# Mutating a minibinder against a DUF7700 domain

The starting design is an 83-residue minibinder that rests against a DUF7700 domain-containing protein from a Planctomycetaceae bacterium.

Starting design: QIDISVEEFVNLAVEHKGGKLKDPAYFRKVALKAIHDFDFMDKVIAELEKQAKKKKGKEKKAYEKAIMFARDSKDIVAIDGFQ

Target: MIVKEINIGGATFRIEYRTAEEDFGPAIRVFADVNGEARQVLRFDCFADDPHYHYDPTGVNKMFHLDEMTMGCPLEFSLAQIASKTQAMIEKAGFGNTAANINQEQITARVDEIRDLVEQVTEETKAEAAAG

Predicted structure:
């Protein structure tokens, strides 16, 4: 499985292209330091049939399903949220001390690097599948 | 301001999630306003749930998808501040 990571502003963005039986598409997992350990604090599943994202503002690990007509392309929605709200979403997920160490301005300035990695992972994953 | 009734929006949302939406541009316009009006969306969700209890098969699935759309769209706006 092709997996690529980039660290920006204190968060690590781990990118893969999932080919599950029921759905497929890029996934962006966000990791940050929680009490000295790297933990996933957000996840954006930009899937074809059931796009959604995860975090837990209510303590129950809720999924938020995206409607493409109102929210737009799932990948672009997710990149826009990352570019504008990563720190705030981490805080709302209950990781307030972690959120204090996140530099949102750096993430905003470099979100196109994340987009480029998503495209890279997508292309490499499809090329690997075709070769196999 | 919402210029569509709760009942009309419910019908459009069910048509949308049932794959039978006739005017996507109109629905998108009204939905973007509606998801920012939390009192309106609470009424939409309640009406969808009420009507869904009377449905079966494919029609019930369209209602269930519309409920998920209405709940999650409201929560995305309320929690994360989607424009």
């Amino acid at each position: 499985m092709i997996v690529k990571e980039i660290n920006i502003g204190g968060a690590t963005f781990r990118i893969e292209y999932r080919t599950a039986e029921e759905d497929f598409g890029p996934a962006i997992r966000v990791f940050a330091d929680v009490n000295g350990e790297a933990r996933q604090v957000l996840r954006f599943d930009c899937f074809a049939d059931d796009p959604h994202y995860h975090y837990d503002p209510t303590g129950v690990n809720k999924m938020f399903h995206l409607d493409e007509m109102t929210m737009g392309c799932p990948l672009e929605f997710s990149l826009a949220q990352i570019a504008s709200k990563t720190q705030a979403m981490i805080e709302k997920a209950g990781f307030g001390n972690t959120a204090a160490n996140i530099n949102q301005e750096q993430i905003t300035a470099r979100v196109d690097e994340i987009r480029d990695l998503v495209e890279q992972v997508t292309e490499e994953t499809k090329a690997e599948a075709a070769a196999g | 301001q919402i210029d569509i009734s709760v009942e009309e929006f419910v019908n459009l949302a069910v048509e949308h999630k049932g794959g039978k939406l006739k005017d996507p541009a109109y629905f998108r316009k009204v939905a973007l306003k509606a998801i920012h009006d939390f009192d309106f969306m609470d009424k939409v969700i309640a009406e969808l749930e009420k009507q869904a209890k009377k449905k079966k098969g494919k029609e019930k699935k369209a209602y269930e998808k519309a409920i998920m759309f209405a709940r999650d769209s409201k929560d995305i706006v309320a929690i994360d501040g989607f424009q």

The binder's first two helices gather around the target's Asp67, Met69 and Thr70, while its fourth runs past the target's Phe64 toward Tyr53 and Tyr55. All structures and binding effects here are model predictions, and experiments might show otherwise. Each trial mutates the working design, meaning the best so far, and is judged against it.

## 1. D80V

The binder's Asp80, in helix 4, hydrogen-bonds to the target's Tyr53 and Tyr55. Is binding lost with D80V?

Yes, predicted binding declines sharply. Valine touches the target's Gln81 and Met89 instead, and losing the bonds to both tyrosines probably explains the drop.

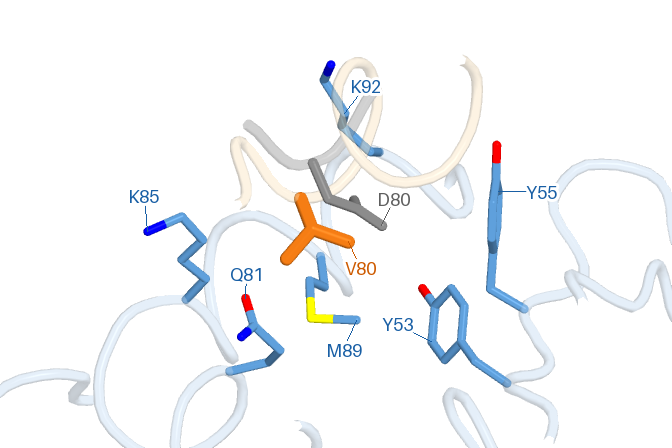
D80V near the target's Tyr53 and Tyr55, with the old side chain gray, the new one orange and target residues blue. Dashes in these pictures mark polar contacts in a single prediction; the discussion ignores those that don't recur across predictions.

## 2. H16M

In helix 1, the binder's His16 lies against the target's Asp67 and Met69, hydrogen-bonding to the aspartate. Can H16M be regarded as beneficial?

No, it is predicted to be detrimental. Methionine keeps the packing but lacks a donor for the carboxylate, which is the likely cost.

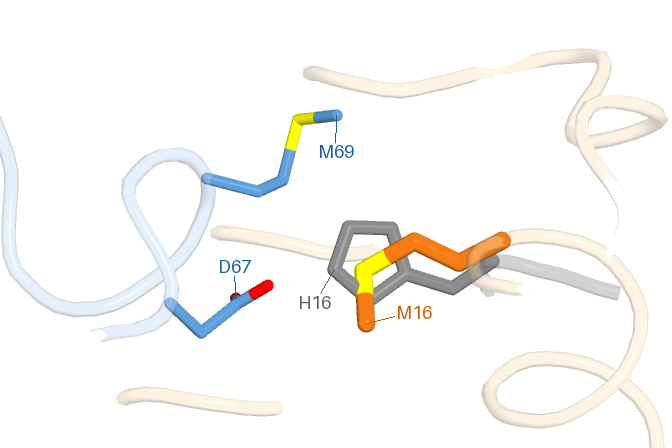
H16M beside the target's Asp67 and Met69.

## 3. I79K

The binder's Ile79, in helix 4, touches the target's Pro57 and Phe64, and its backbone bonds to Lys92. Suppose I79K were introduced. What would happen to binding?

It is predicted to improve, and I79K enters the working design. Lysine keeps the backbone bond and lies along the target's Tyr55, Phe64 and Lys92, while the binder's Asp80 gains a salt bridge to Lys92. The longer chain may fit this aromatic surface better.

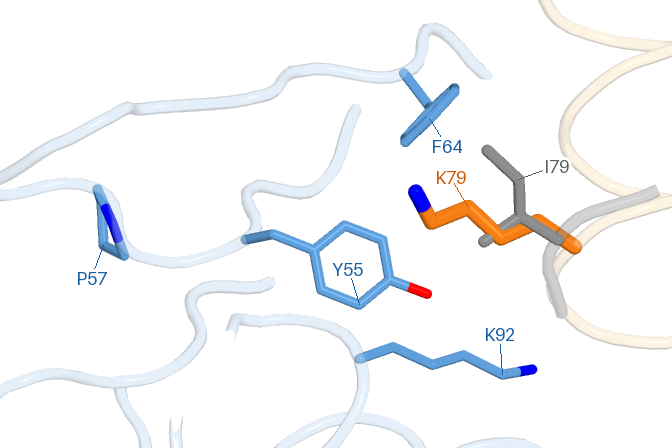
I79K among the target's Tyr55, Pro57, Phe64 and Lys92.

## 4. F27D and V77E

The binder's Phe27, in helix 2, rests on the target's Met69, and its Val77, in helix 4, grazes Met71. Do F27D and V77E together push affinity up or down?

Far down, in the prediction, and the binder can no longer be placed reliably. Both put a charge beside a methionine, plausibly a poor match, but their effects cannot be separated.

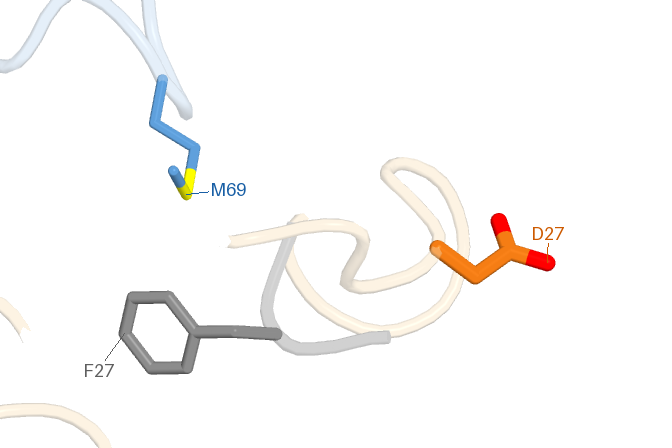
F27D near the target's Met69, with the variant laid onto the earlier design's pose.

## 5. I76A

The binder's Ile76, in helix 4, nestles among the target's Tyr53, Phe64, Met71 and Phe77. At a best estimate, does I76A strengthen, weaken or preserve binding?

It weakens it greatly, by this computed estimate. Alanine only brushes the target's Met71, probably leaving a hydrophobic hollow unfilled.

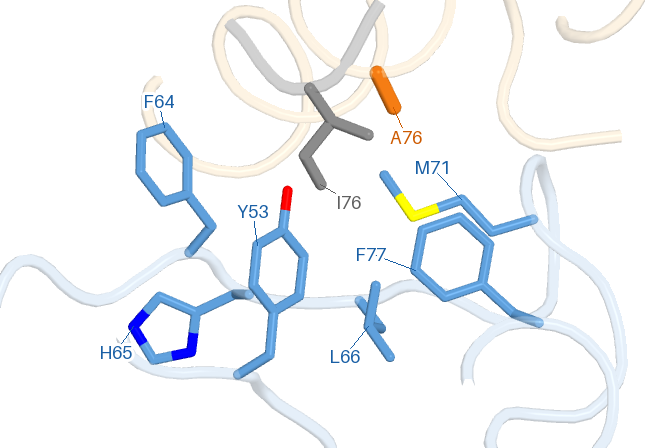
I76A amid the target's Tyr53, Phe64, Met71 and Phe77.

## 6. F69T

The binder's Phe69, in helix 4, covers the target's Asp67 and Thr70. Is the binder worse after F69T than the working design?

Yes, it is predicted to bind worse. Threonine retains only the Asp67 contact, and several neighboring contacts shift. It seems too small to replace the ring.

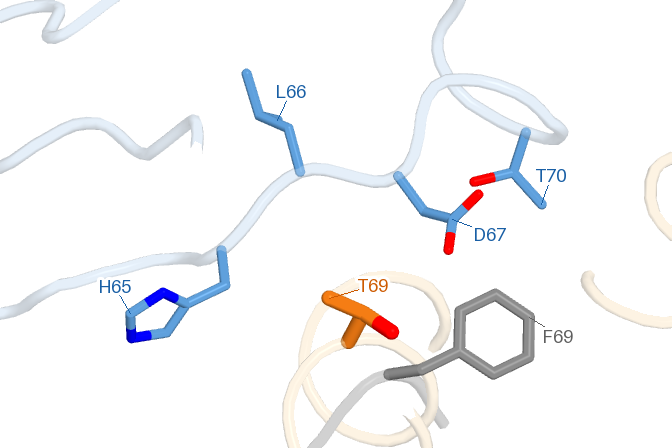
F69T next to the target's Asp67 and Thr70.

## 7. P24A

The binder's Pro24, in helix 2, has only slight contact with the target's Met69 in the working design. Is binding lost with P24A?

No, predicted binding is preserved, and the working design keeps proline. Alanine settles against the same methionine, suggesting that either small side chain serves here.

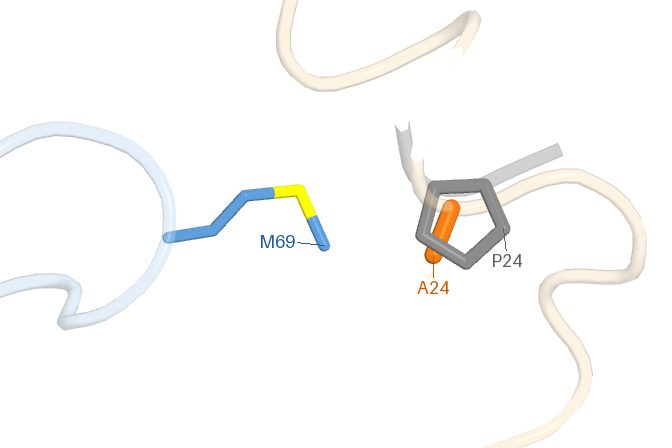
P24A beside the target's Met69.

## 8. S73Q and D80E

In helix 4, the binder's Ser73 skims the target's Thr70 and Met71, while its Asp80 bonds to Tyr53, Tyr55 and Lys92. Can S73Q with D80E be regarded as beneficial?

Yes, the pair is predicted to be beneficial, and both are carried forward. Gln73 hydrogen-bonds to the target's Thr70 and His65 backbone. Glu80 keeps both tyrosine bonds, gives up the Lys92 salt bridge, and adds bonds to the target's Gln81 and, through backbone, Lys85. Longer polar side chains seem to reach more partners, though neither mutation can be credited alone.

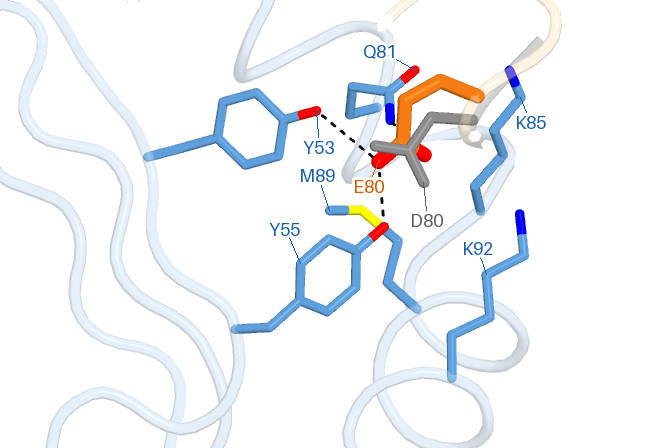
D80E among the target's Tyr53, Tyr55, Gln81, Lys85 and Lys92.

## 9. F27Y

The binder's Phe27 lies against the target's Met69. Suppose F27Y added a hydroxyl to its ring. What would happen to binding?

It would weaken greatly, according to the model. Tyrosine still touches that methionine, but the binder's Phe69 and Gln73 stop packing against the target's Thr70. The hydroxyl may crowd a snug spot and displace its neighbors.

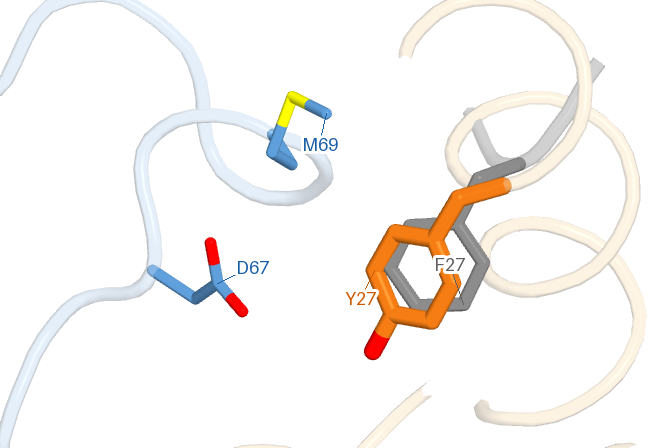
F27Y near the target's Asp67 and Met69.

## 10. K79R

The binder's Lys79 runs along the target's Tyr55 and Phe64, with its backbone bonded to Lys92. Does K79R push affinity up or down?

Neither direction, the prediction suggests, so lysine stays. Arginine makes the same contacts, and the two long, positive side chains appear interchangeable here.

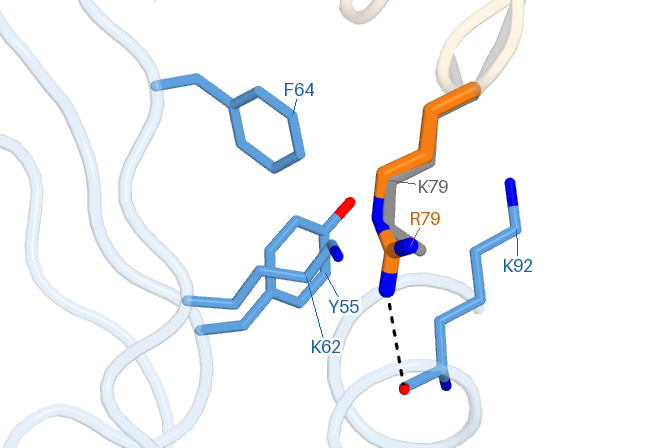
K79R beside the target's Tyr55, Phe64 and Lys92.

## 11. H16Y

The binder's His16 hydrogen-bonds to the target's Asp67 and touches Met69. At a best estimate, does H16Y strengthen, weaken or preserve binding?

It strengthens it, by this computed estimate, and joins the working design. Tyrosine keeps both contacts, and the binder's Ile76 now also reaches the target's Leu66. Unlike methionine, tyrosine retains a ring and a donor, and its larger ring may pack better than histidine's.

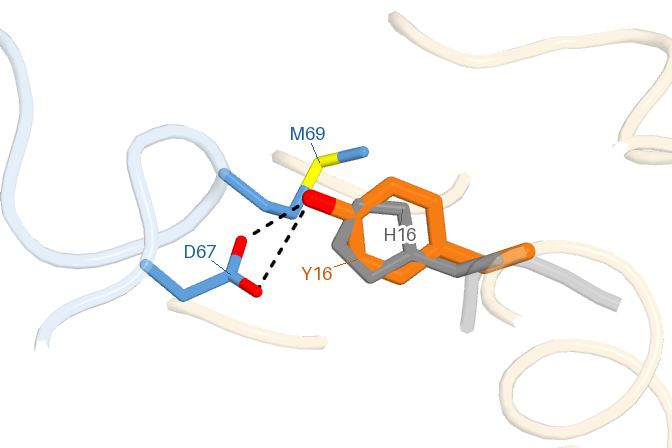
H16Y against the target's Asp67 and Met69.

## 12. D75W

The binder's Asp75, in helix 4, leans on the target's Phe64. Is the binder worse after D75W than the working design?

Yes, its predicted binding is worse. Tryptophan touches the same phenylalanine and gains nothing else, so the contacts do not explain the decline.

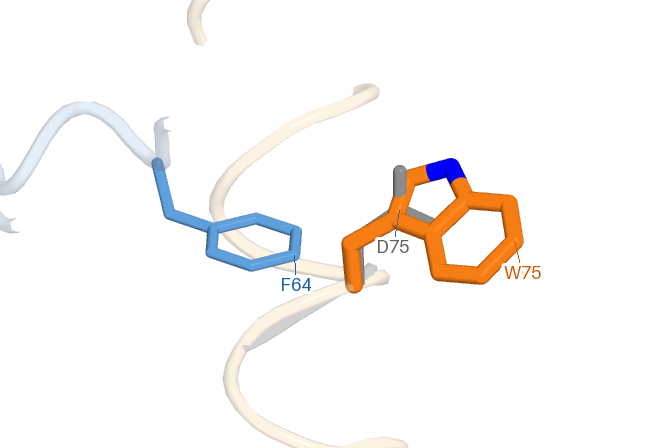
D75W beside the target's Phe64.

## 13. K17Y

The binder's Lys17, in helix 1, forms a salt bridge with the target's Asp67. Is binding lost with K17Y?

Yes, predicted binding falls steeply, and no dependable binding arrangement emerges. Tyrosine lacks the positive charge, which suggests that the salt bridge helps anchor the binder.

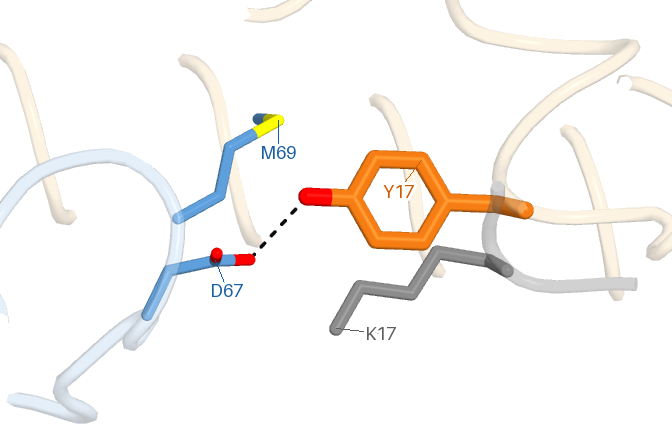
K17Y near the target's Asp67 and Met69.

## 14. F69W

The binder's Phe69 spans the target's Asp67 and Thr70. Can F69W be regarded as beneficial?

No, it is predicted to be strongly detrimental. Tryptophan gains a hydrogen bond to Asp67 but leaves Thr70, and the binder's Gln73 loses its bond to the target's His65 backbone. The larger ring probably fits poorly.

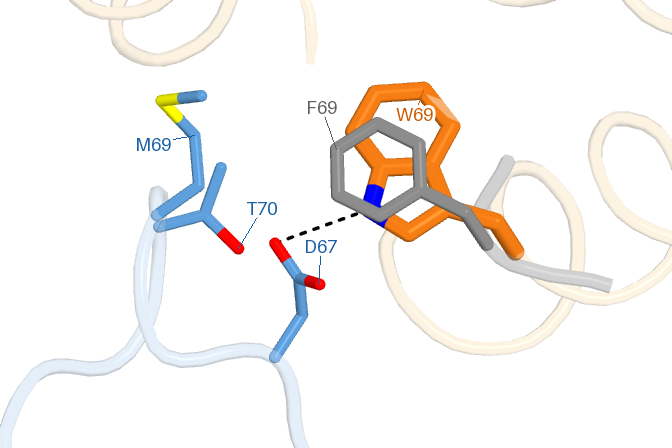
F69W by the target's Asp67, Met69 and Thr70.

## 15. F69L

Suppose F69L replaced that same binder ring, over the target's Asp67 and Thr70, with a branched hydrophobic side chain. What would happen to binding?

It is expected to weaken greatly. Leucine touches only Asp67. All three replacements lose the target's Thr70, so phenylalanine's particular shape seems to matter more than hydrophobicity alone.

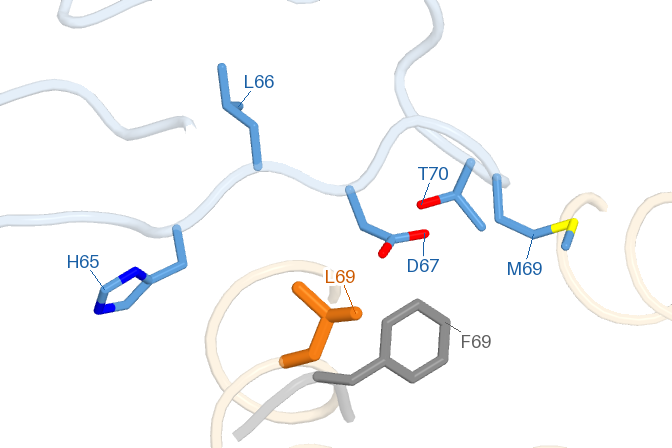
F69L near the target's Asp67 and Thr70.

## 16. K79Y

The binder's Lys79 contacts the target's Tyr55, Phe64 and Lys92. Does K79Y push affinity up or down?

Up, in the prediction, and the working design takes tyrosine. It keeps those contacts and adds the target's Lys62, while the binder's Glu80 gains a salt bridge to Lys85. A ring may suit the aromatic surface better than a flexible chain does.

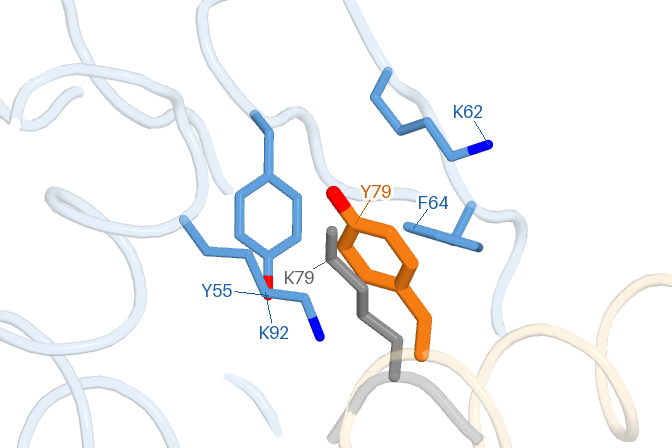
K79Y among the target's Tyr55, Lys62, Phe64 and Lys92.

## 17. F82H

The binder's Phe82, in the tail after helix 4, sits on the target's Phe77 and Gln81. At a best estimate, does F82H strengthen, weaken or preserve binding?

It weakens it, by this computed estimate. Histidine only grazes the target's Gln81 and Lys85. Its smaller, more polar ring is probably a poorer partner for Phe77.

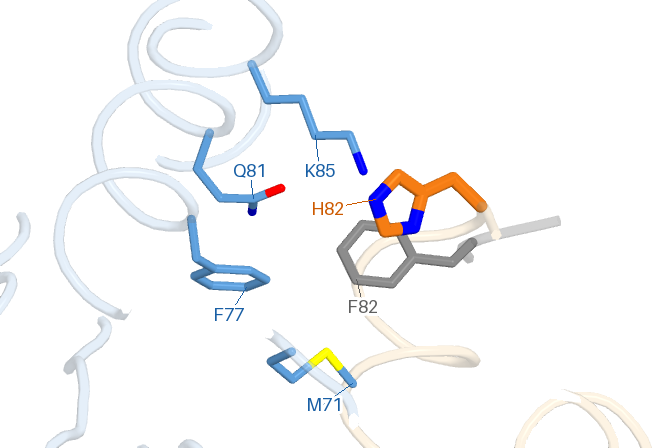
F82H near the target's Phe77, Gln81 and Lys85.

## 18. Y79H

The binder's Tyr79 contacts the target's Tyr55, Lys62, Phe64 and Lys92. Is the binder worse after Y79H than the working design?

No, it is predicted to bind about the same, and tyrosine stays. Histidine keeps every partner except Lys62, suggesting that an aromatic ring matters more than that contact.

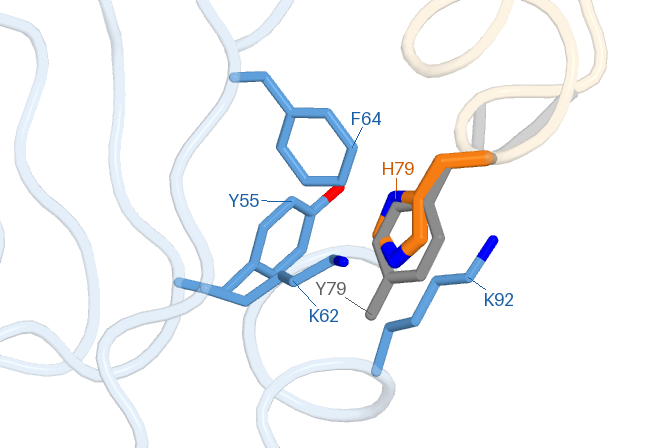
Y79H beside the target's Tyr55, Lys62, Phe64 and Lys92.

## The best design and what the target favors

The best design comes from trial 16 and differs from the start by H16Y, S73Q, I79Y and D80E. Its interface is modelled with confidence, and it is predicted to bind far better than the starting design.

Final design: QIDISVEEFVNLAVEYKGGKLKDPAYFRKVALKAIHDFDFMDKVIAELEKQAKKKKGKEKKAYEKAIMFARDQKDIVAYEGFQ

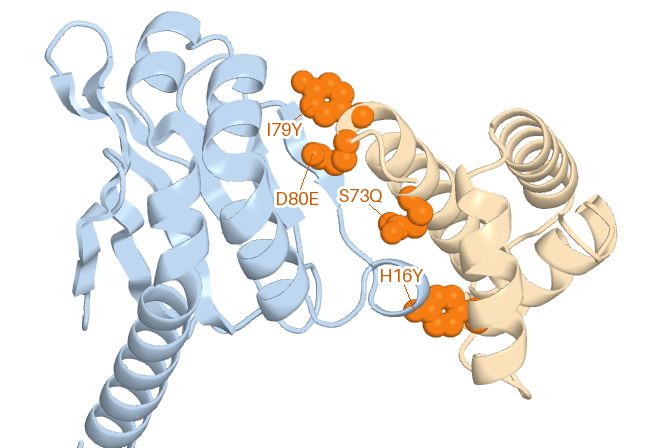
The final complex, with the target pale blue, the binder pale orange and side chains that differ from the start as orange spheres.

Around the target's Asp67, Met69 and Thr70, the predictions favor a positive lysine at binder position 17, a hydrogen-bonding ring at 16, preferably tyrosine, and phenylalanine at 27 and 69. Along the target's aromatic surface, they favor a bulky hydrophobic side chain such as isoleucine at binder position 76, tyrosine or histidine at 79, and phenylalanine at 82. A carboxylate at 80 suits the target's Tyr53 and Tyr55, with glutamate there favored in combination with glutamine at 73.

They argue against removing the polar bonds at binder positions 16, 17 or 80, shrinking 76, placing tryptophan at 75, or replacing the phenylalanines at 27, 69 and 82, even with other rings.